Target, a Schlafen AlbA-2 domain-containing protein from Euryarchaeota (possibly a single domain of it): MKFEKENLGIAFDMLYQMLSTGSIERFVYPKHFMRYEQESEIREALDFCAEKLGLYVCGRGDSIFLSAGVGNRVFGYTNEDVKNELGRGFKNPEMYTVFFIMNVIVSEFYKESFHDTLRINLPKNYLIGIIEAKIRALSDFEDLDKISEEYKFNFREIKDLWDSLPNVEFRDDSDIEIKQKGTSSKTAIINETVIFMKKHRLVDEHNNAVYPTERFKAIVSEAYNRSDVQTDIIEFIDDLTCLEEEKNAET

Starting design, a 63-residue minibinder: MTPEEERFIRKQILRKLLQKLFKLLMAEIKDDDGTIPEDELEKLMEEMDEEFDKEFDEYFDRR

This is the structural model for those sequences.
């Protein structure tokens, strides 16, 4: 395959702009936006260059976003950077558990289809049960370390940490949700995950429920249009729920 | 240094290298039909990625 210099010039202009402002908006940069929409050669050049930088381009509605992908890649961070942002008490197992929860949230919004969400929101009190079911299904694998190596995702460390945590920490039973911070409970890690996602404009939170943003939707839709590796992890996590549901229905 | 400051620095280094790569493509592409093969572009992008890591490390060593 060959790339035309003009198309690469446009792709680099778009990358430069998105690195500067985070997005390209239709009504601010109409020429670039129109070329991206109408010309597959522009999209291919841009996608190729972004991918080589460990990034990818996500378009939705009137915006084109630059993304590092779902989870860790959204922020362009090393694992050490992510742990530092999450704060004290977040070691590798806690960080991996945050990534797992983020992938569960994606799976719940986009079961089997990444064109549109199946949910308007996701109540946070549903998350603990959903994660429990998926972690329980991980126990059915004889060699969880082999599965972790196959998906390059630390399922064993996640399971071991999760199973070691209480649902809530009892210090003030009148204000449990507000007091659930850090890594001392399942509820605390979920809360910290949602806080992390809000900080990065992936979700909004209202009435103890998580709502996807347009940025979230664009990233997820584009990830599924491109890559088998990232979709394989999310599909594996989604399939865990389906297997558990079939198992329970047979009893 | 905060994670936000570090992200800003990463973005600035990446922008600088992207401009450098663009200049290299415009200067080094010797094909008169105005195209570059995918494998040659990939090689240049990989060289830029290696330079990103080098410049990032050097920036933090100066602190």
């Amino acid at each position: 395959m060959k790339f035309e210099k003009e198309n690469l010039g446009i792709a680099f202009d778009m990358l430069y702009q998105m690195l500067s402002t985070g997005s390209i908006e239709r009504f601010v940069y109409p020429k670039h936006f129109m070329r991206y929409e109408q010309e597959s050669e522009i999209r291919e050049a841009l996608d190729f260059c972004a991918e080589k930088l460990g990034l990818y381009v996500c378009g939705r509605g009137d915006s084109i976003f630059l993304s590092a992908g779902v989870g860790n890649r959204v922020f362009g961070y090393t694992n050490e950077d992510v742990k530092n942002e999450l704060g004290r008490g977040f070691k590798n197992p806690e960080m991996y558990t945050v990534f797992f929860i983020m992938n569960v949230i994606v799976s719940e919004f986009y079961k089997e289809s990444f064109h549109d969400t199946l949910r308007i929101n996701l109540p946070k009190n549903y998350l603990i049960g959903i994660i429990e079911a998926k972690i329980r299904a991980l126990s059915d694998f004889e060699d969880l370390d082999k599965i972790s190596e196959e998906y390059k995702f630390n399922f064993r460390e996640i399971k071991d940490l999760w199973d070691s945590l209480p649902n809530v920490e009892f210090r003030d039973d009148s204000d449990i949700e507000i007091k659930q911070k850090g890594t001392s409970s399942k509820t605390a890690i979920i809360n910290e995950t949602v806080i992390f996602m809000k900080k990065h404009r992936l979700v909004d939170e209202h009435n103890n429920a998580v709502y996807p943003t347009e940025r979230f939707k664009a990233i997820v839709s584009e990830a599924y249009n491109r890559s088998d590796v990232q979709t394989d992890i999310i599909e594996f996590i989604d399939d865990l729920t389906c297997l558990e549901e079939e198992k329970n229905a047979e009893t | 240094m905060t994670p936000e400051e570090e992200r800003f620095i990463r973005k600035q280094i990446l922008r600088k290298l992207l401009q450098k790569l663009f200049k290299l493509l415009m200067a080094e592409i010797k094909d008169d039909d105005g195209t570059i093969p995918e494998d040659e572009l990939e090689k240049l992008m990989e060289e830029m990625d290696e330079e990103f890591d080098k410049e990032f490390d050097e920036y933090f060593d100066r602190r």

The site is a largely helical target surface including Leu8, Phe12, Tyr16, Leu19, Phe48 and Leu53, bordered by a strand from Lys2 to Glu4. The binder lays two helices on this surface and pairs a short strand with the target's. All structures and binding changes here are a computer model's predictions, not measurements. Every edit is to the binder's working design, the best version so far.

## Trial 1

Q: Binder Arg7 hydrogen-bonds to target Tyr77, Leu18 and Phe22 touch target Phe12, and Ile36 pairs with target Phe3. Can I order R7K, L18F, F22W and I36V without worrying about losing binding?

A: Yes, predicted binding holds steady. The variant cannot be placed reliably, so its contacts are unknown. The starting design stays.

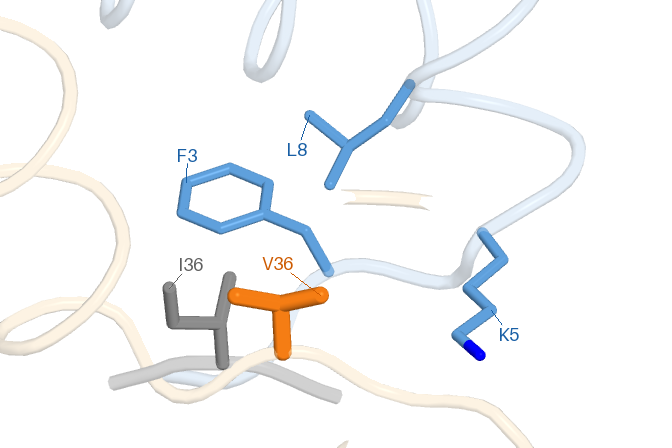
I36V beside target Phe3, Lys5 and Leu8, with the old side chain gray, the new one orange and target residues blue. Only one of the repeated predictions is pictured each time, with dashes for its possible hydrogen bonds; the description keeps to bonds found in a majority of the models.

## Trial 2

Q: Binder Leu18 and Phe22 meet target Phe12, while Thr35 rests on target Lys2 and Glu4. Suppose someone swapped in L18W, F22L and T35Y. Would that be an upgrade for binding?

A: No, a predicted downgrade, and the edits are dropped. The modelled complex is too uncertain to show why.

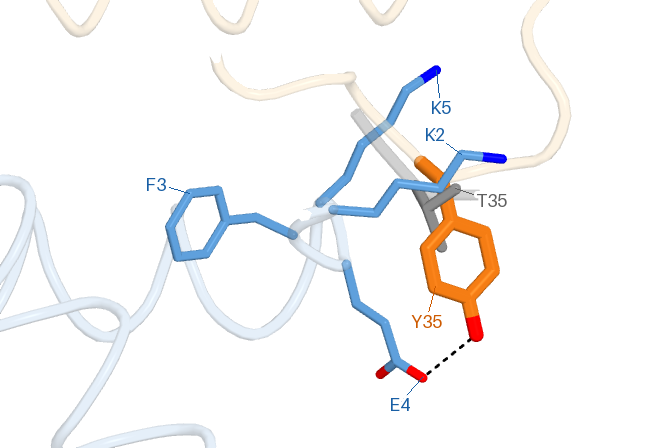
T35Y beside target Lys2, Phe3, Glu4 and Lys5.

## Trial 3

Q: Binder Arg7 hydrogen-bonds to target Tyr77, and Phe22 covers target Gly9 and Phe12. If R7W and F22I were made, would binding suffer?

A: No, it is expected to hold steady, and neither edit is kept. The binder shifts: Trp7 meets target Leu55, and Ile22 retains target Phe12. New contacts from binder Lys11 to target Leu19 and binder Leu25 to target Lys5 may offset the losses.

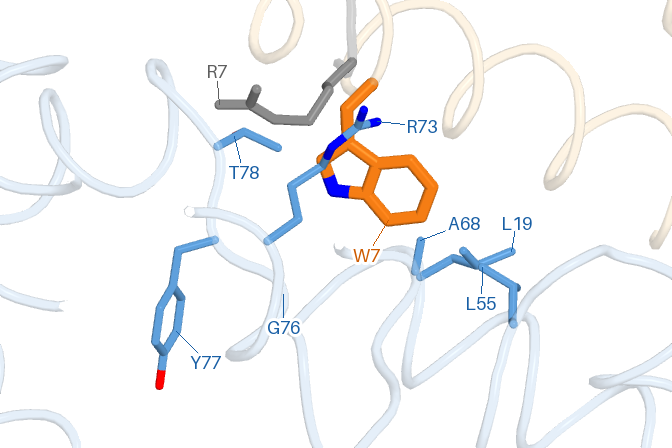
R7W near target Leu55 and Tyr77, with the old binder overlaid on the new pose.

## Trial 4

Q: Binder Asp31 has no lasting target contact, while Leu41 nestles among target Phe3, Leu8 and Phe48. Can I order D31Y and L41M without risking binding?

A: No, predicted binding drops, so both are discarded. Branched leucine may fit that hydrophobic cluster better than flexible methionine, but no dependable structure emerges, and either edit could be responsible.

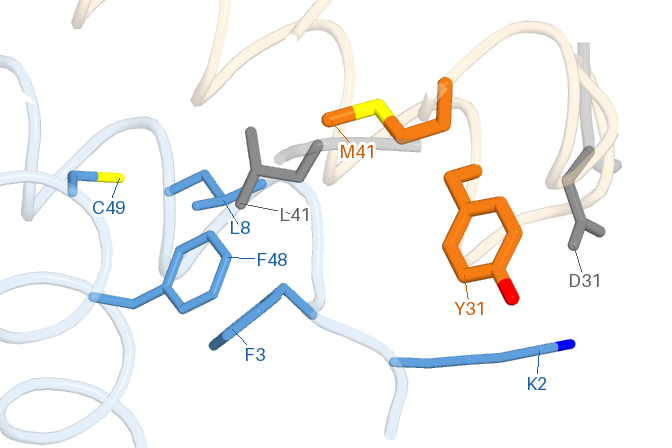
L41M and D31Y overlaid on the earlier pose, with target Lys2, Phe3, Leu8 and Phe48.

## Trial 5

Q: In the binder's first helix, Arg15 hydrogen-bonds to target Tyr16 and Ser20 and touches target Leu19, while Leu25 meets target Leu8 and Phe12. Suppose someone swapped in R15I and L25V. Would that be an upgrade?

A: Yes, a predicted upgrade, and both enter the working design. Ile15 lies against target Tyr16 and Leu19, Val25 keeps target Phe12, and binder Lys11 now hydrogen-bonds to the backbone of target Leu19. A compact nonpolar group may suit the tyrosine and leucine patch well enough to outweigh the lost hydrogen bonds, though neither edit is tested alone.

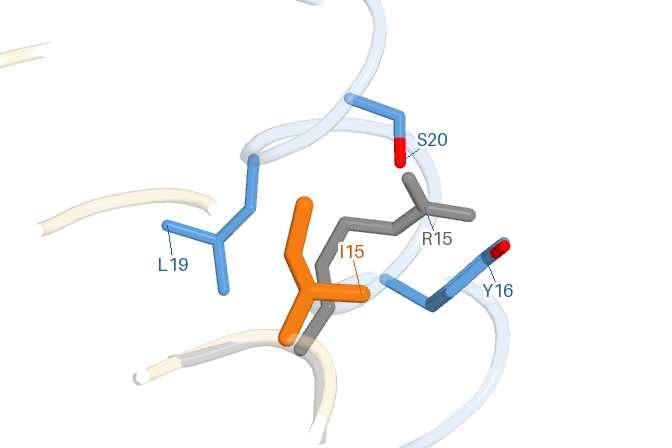
R15I beside target Tyr16, Leu19 and Ser20.

## Trial 6

Q: Binder Ile29 touches target Lys5, and Ile36 shares a backbone hydrogen bond with target Phe3. If I29M and I36M were made, would binding suffer?

A: Yes, it is predicted to suffer, so the working design stands. Both methionines reach target Leu8, but binder Asp33 loses its salt bridge to target Lys2, and binder Thr35 leaves target Phe3. Those losses may cost more than the added packing returns.

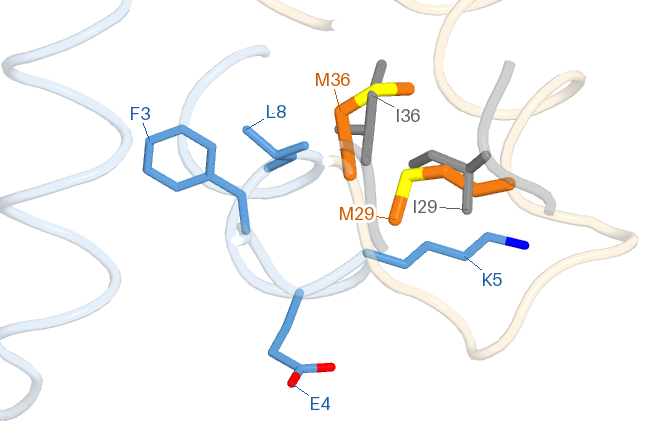
I36M and I29M beside target Phe3, Glu4, Lys5 and Leu8.

## Trial 7

Q: Binder Phe22 covers target Gly9 and Phe12, while Met45, in the second helix, meets target Cys49, Lys52 and Leu53. Can I order F22S and M45F without worrying about binding?

A: Yes, binding is expected to improve, and both are kept. Phe45 holds the methionine's contacts and adds target Phe12, which binder Ser22 and Met26 also touch. Plausibly, a ring from the second helix now covers this hydrophobic spot, though the edits' shares are unknown.

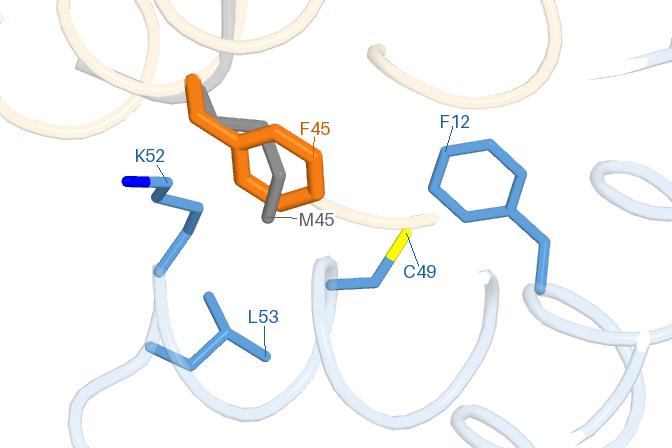
M45F beside target Phe12, Cys49, Lys52 and Leu53.

## Trial 8

Q: Binder Leu18 touches target Phe12 and Leu15, Glu38 meets target Met1, Phe3 and Phe48, and Asp49 forms a salt bridge with target Arg73. Suppose someone swapped in L18I, E38D and D49L. Would that be an upgrade?

A: Yes, a computed upgrade, and all three carry forward. Ile18 trades target Phe12 for Leu53, Asp38 preserves the glutamate's contacts, and Leu49 only grazes target Lys52 and Leu53. Binder Met26 gains a backbone hydrogen bond to target Lys5. A closer overall fit may compensate for the lost salt bridge.

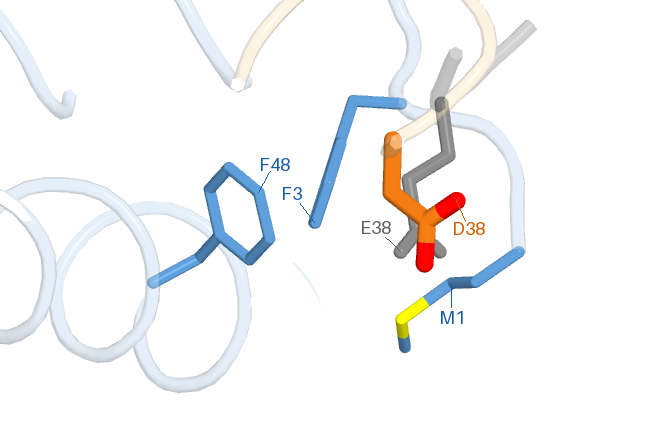
E38D beside target Met1, Phe3 and Phe48.

## Trial 9

Q: Binder Pro3 has no regular partner, Leu21 touches target Phe12, Ile29 touches target Lys5, and Glu42 forms a salt bridge with target Lys52. If P3F, L21P, I29K and E42D were made, would binding suffer?

A: Yes, predicted binding suffers badly, and none is kept. Phe3 of the binder reaches target Tyr77 and Glu85, and Asp42 keeps the bridge, but Pro21 scarcely reaches target Phe12 and Lys29 loses contact. Proline probably distorts the first helix, and target Lys5 may repel the new lysine.

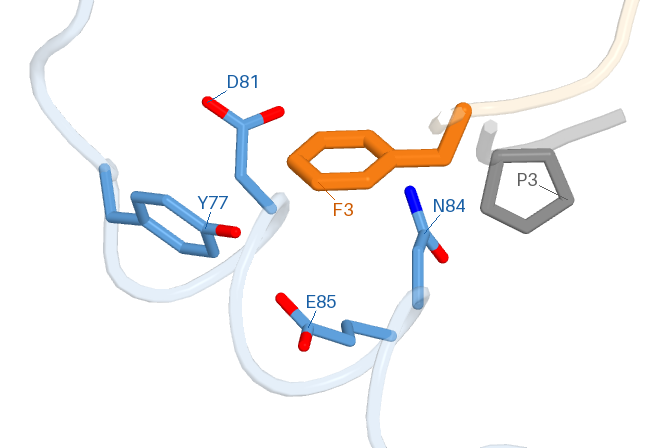
P3F beside target Tyr77, Asp81, Asn84 and Glu85.

## Trial 10

Q: Binder Arg10 has no stable contact, while Gln19, Ser22 and Glu42 meet target Tyr16, Phe12 and Lys52, respectively. Can I order R10G, Q19N, S22D and E42I without losing binding?

A: No, predicted binding drops sharply, and the set is rejected. Asn19 keeps target Tyr16, but Ile42 gives up the salt bridge while touching target Phe48 and Lys52, and Asp22 sits near the like charge of target Asp13. Poorer charge pairing could contribute, as could a helix loosened by glycine.

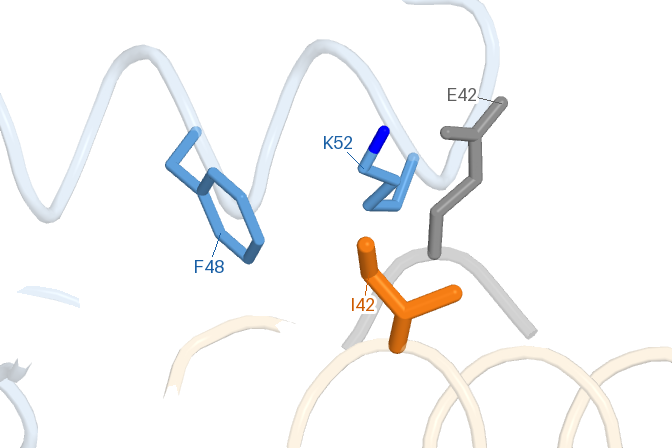
E42I beside target Phe48 and Lys52.

## Trial 11

Q: Binder Arg10 still lacks a steady partner, and Val25 rests on target Phe12. Suppose someone swapped in R10A and V25I. Would that be an upgrade?

A: No, a modelled downgrade, so neither stays. Ala10 just brushes target Val74, and Ile25 keeps target Phe12. The contacts do not explain the decline, although a preference for the smaller valine would agree with Trial 5.

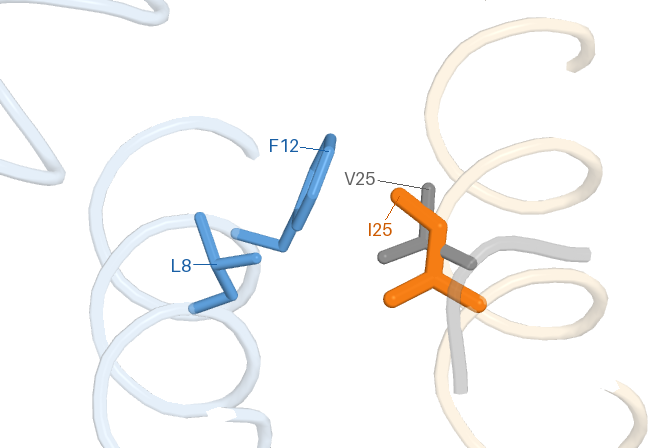
V25I beside target Leu8 and Phe12, with the old binder overlaid on the new pose.

## Trial 12

Q: Binder Lys11 hydrogen-bonds to the backbone of target Leu19, and Ser22 touches target Phe12. If K11E and S22E were made, would binding suffer?

A: No, it is predicted to hold steady, leaving the working design unchanged. Glu11 loses contact and Glu22 lies near target Asp13, perhaps balanced by new contacts from binder Pro3 to target Glu85 and binder Ile15 to target Ser20. Negative charge at binder position 22 thus seems insufficient to explain Trial 10.

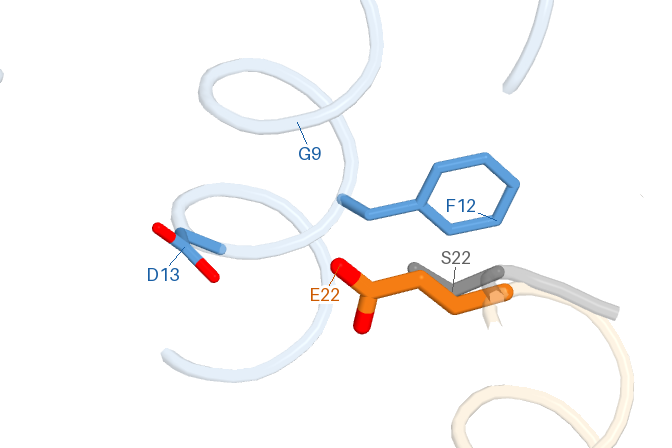
S22E beside target Gly9, Phe12 and Asp13.

## Trial 13

Q: Binder Ile29 touches target Lys5, Ile36 pairs with target Phe3, and binder Lys30 and Asp32 have no consistent contacts. Can I order I29M, K30D, D32N and I36M without worrying about binding?

A: Yes, binding is expected to improve, and all four are adopted. Both methionines reach target Leu8, Asp30 forms a salt bridge with target Lys5, and Asn32 stays free. Binder Asp53 also gains a bridge to target Arg73. The same methionines lose ground in Trial 6, so the charge reversal at position 30 may make the difference, though Asn32 or the intervening edits could also matter.

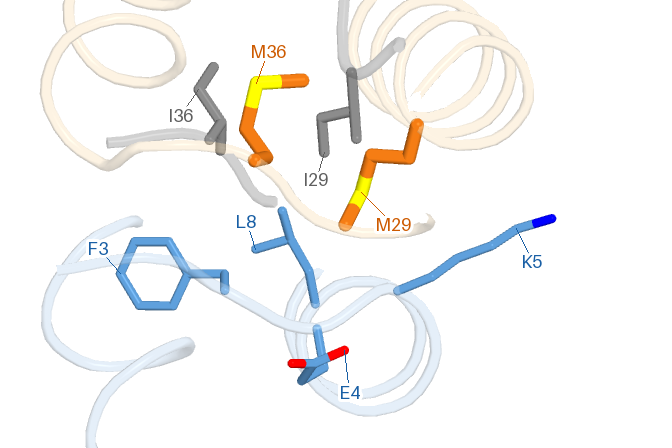
I36M and I29M with target Phe3, Glu4, Lys5 and Leu8.

## Trial 14

Q: Binder Lys11 hydrogen-bonds to target Leu19 and touches target Phe75, while Asp33 in the binder's loop now has no firm partner. Suppose someone swapped in K11L and D33G. Would that be an upgrade?

A: No, the prediction is more of a wash, and neither is kept. Leu11 sits against target Leu19 and Phe75, so nonpolar packing may roughly replace the hydrogen bond.

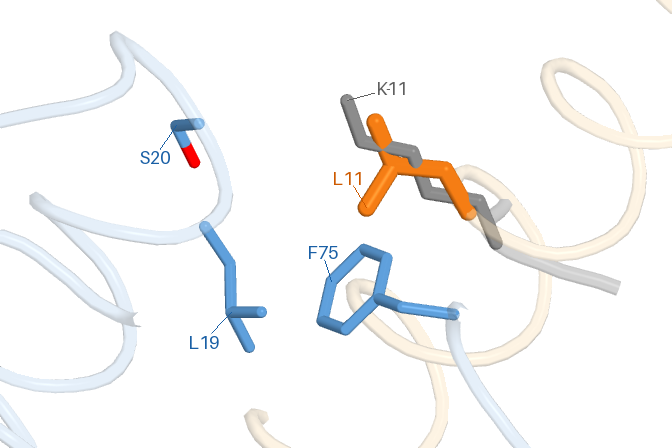
K11L beside target Leu19, Ser20 and Phe75.

## Trial 15

Q: Binder Lys11 meets target Leu19 and Phe75, Met29 and Met36 share target Leu8, and Met48 skims target Leu53. If K11M, M29K, M36D and M48N were made, would binding suffer?

A: Yes, computed binding suffers severely, and the edits are dropped. The variant's position is uncertain, but putting charges beside hydrophobic target Leu8 is a plausible cause.

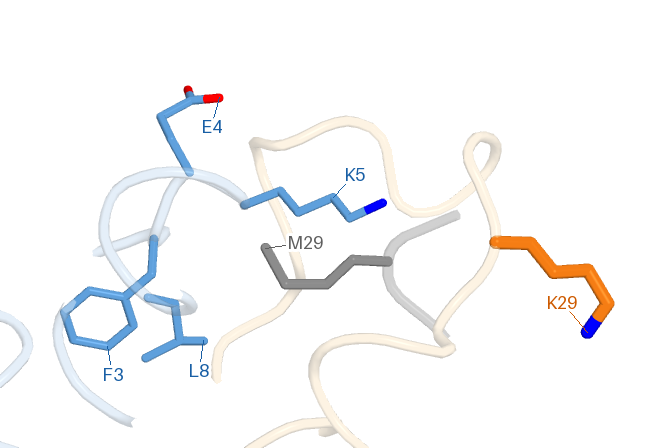
M29K overlaid on the earlier pose, beside target Phe3, Glu4, Lys5 and Leu8.

## What the target wants

The best design comes from Trial 13 and is predicted to bind far better than the start, with a confidently modelled interface. It carries R15I, L18I, F22S, L25V, I29M, K30D, D32N, I36M, E38D, M45F and D49L.

Final design: MTPEEERFIRKQILIKLIQKLSKLVMAEMDDNDGTMPDDELEKLFEEMLEEFDKEFDEYFDRR

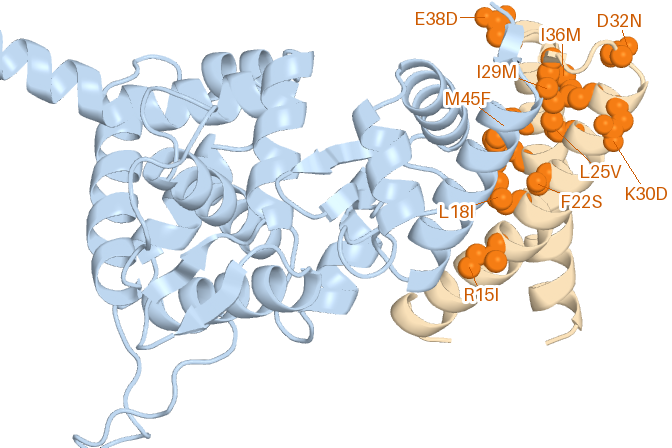
The final complex, with the target pale blue, the binder pale orange and side chains that differ from the start as orange spheres.

The predictions favor a hydrophobic center, although grouped edits leave each individual preference an inference. Aliphatic binder Leu14, Ile15 and Ile18 cover the area around target Tyr16, Leu19 and Leu53. Binder Leu21, small Ser22, compact Val25 and aromatic Phe45 surround target Phe12, while binder Met26, Met29, Met36 and Leu41 gather around target Leu8.

At the rim, they favor backbone pairing from binder positions 34, 36 and 38 to target Lys5, Phe3 and Met1. They also favor acidic side chains at binder positions 4, 30, 42 and 53, facing target Lys199, Lys5, Lys52 and Arg73, respectively. Binder positions 7 and 11 appear more tolerant.

The largest predicted losses argue for avoiding proline or glycine midway along the first helix, charges at binder positions 29 and 36, and removal of the acid at binder position 42.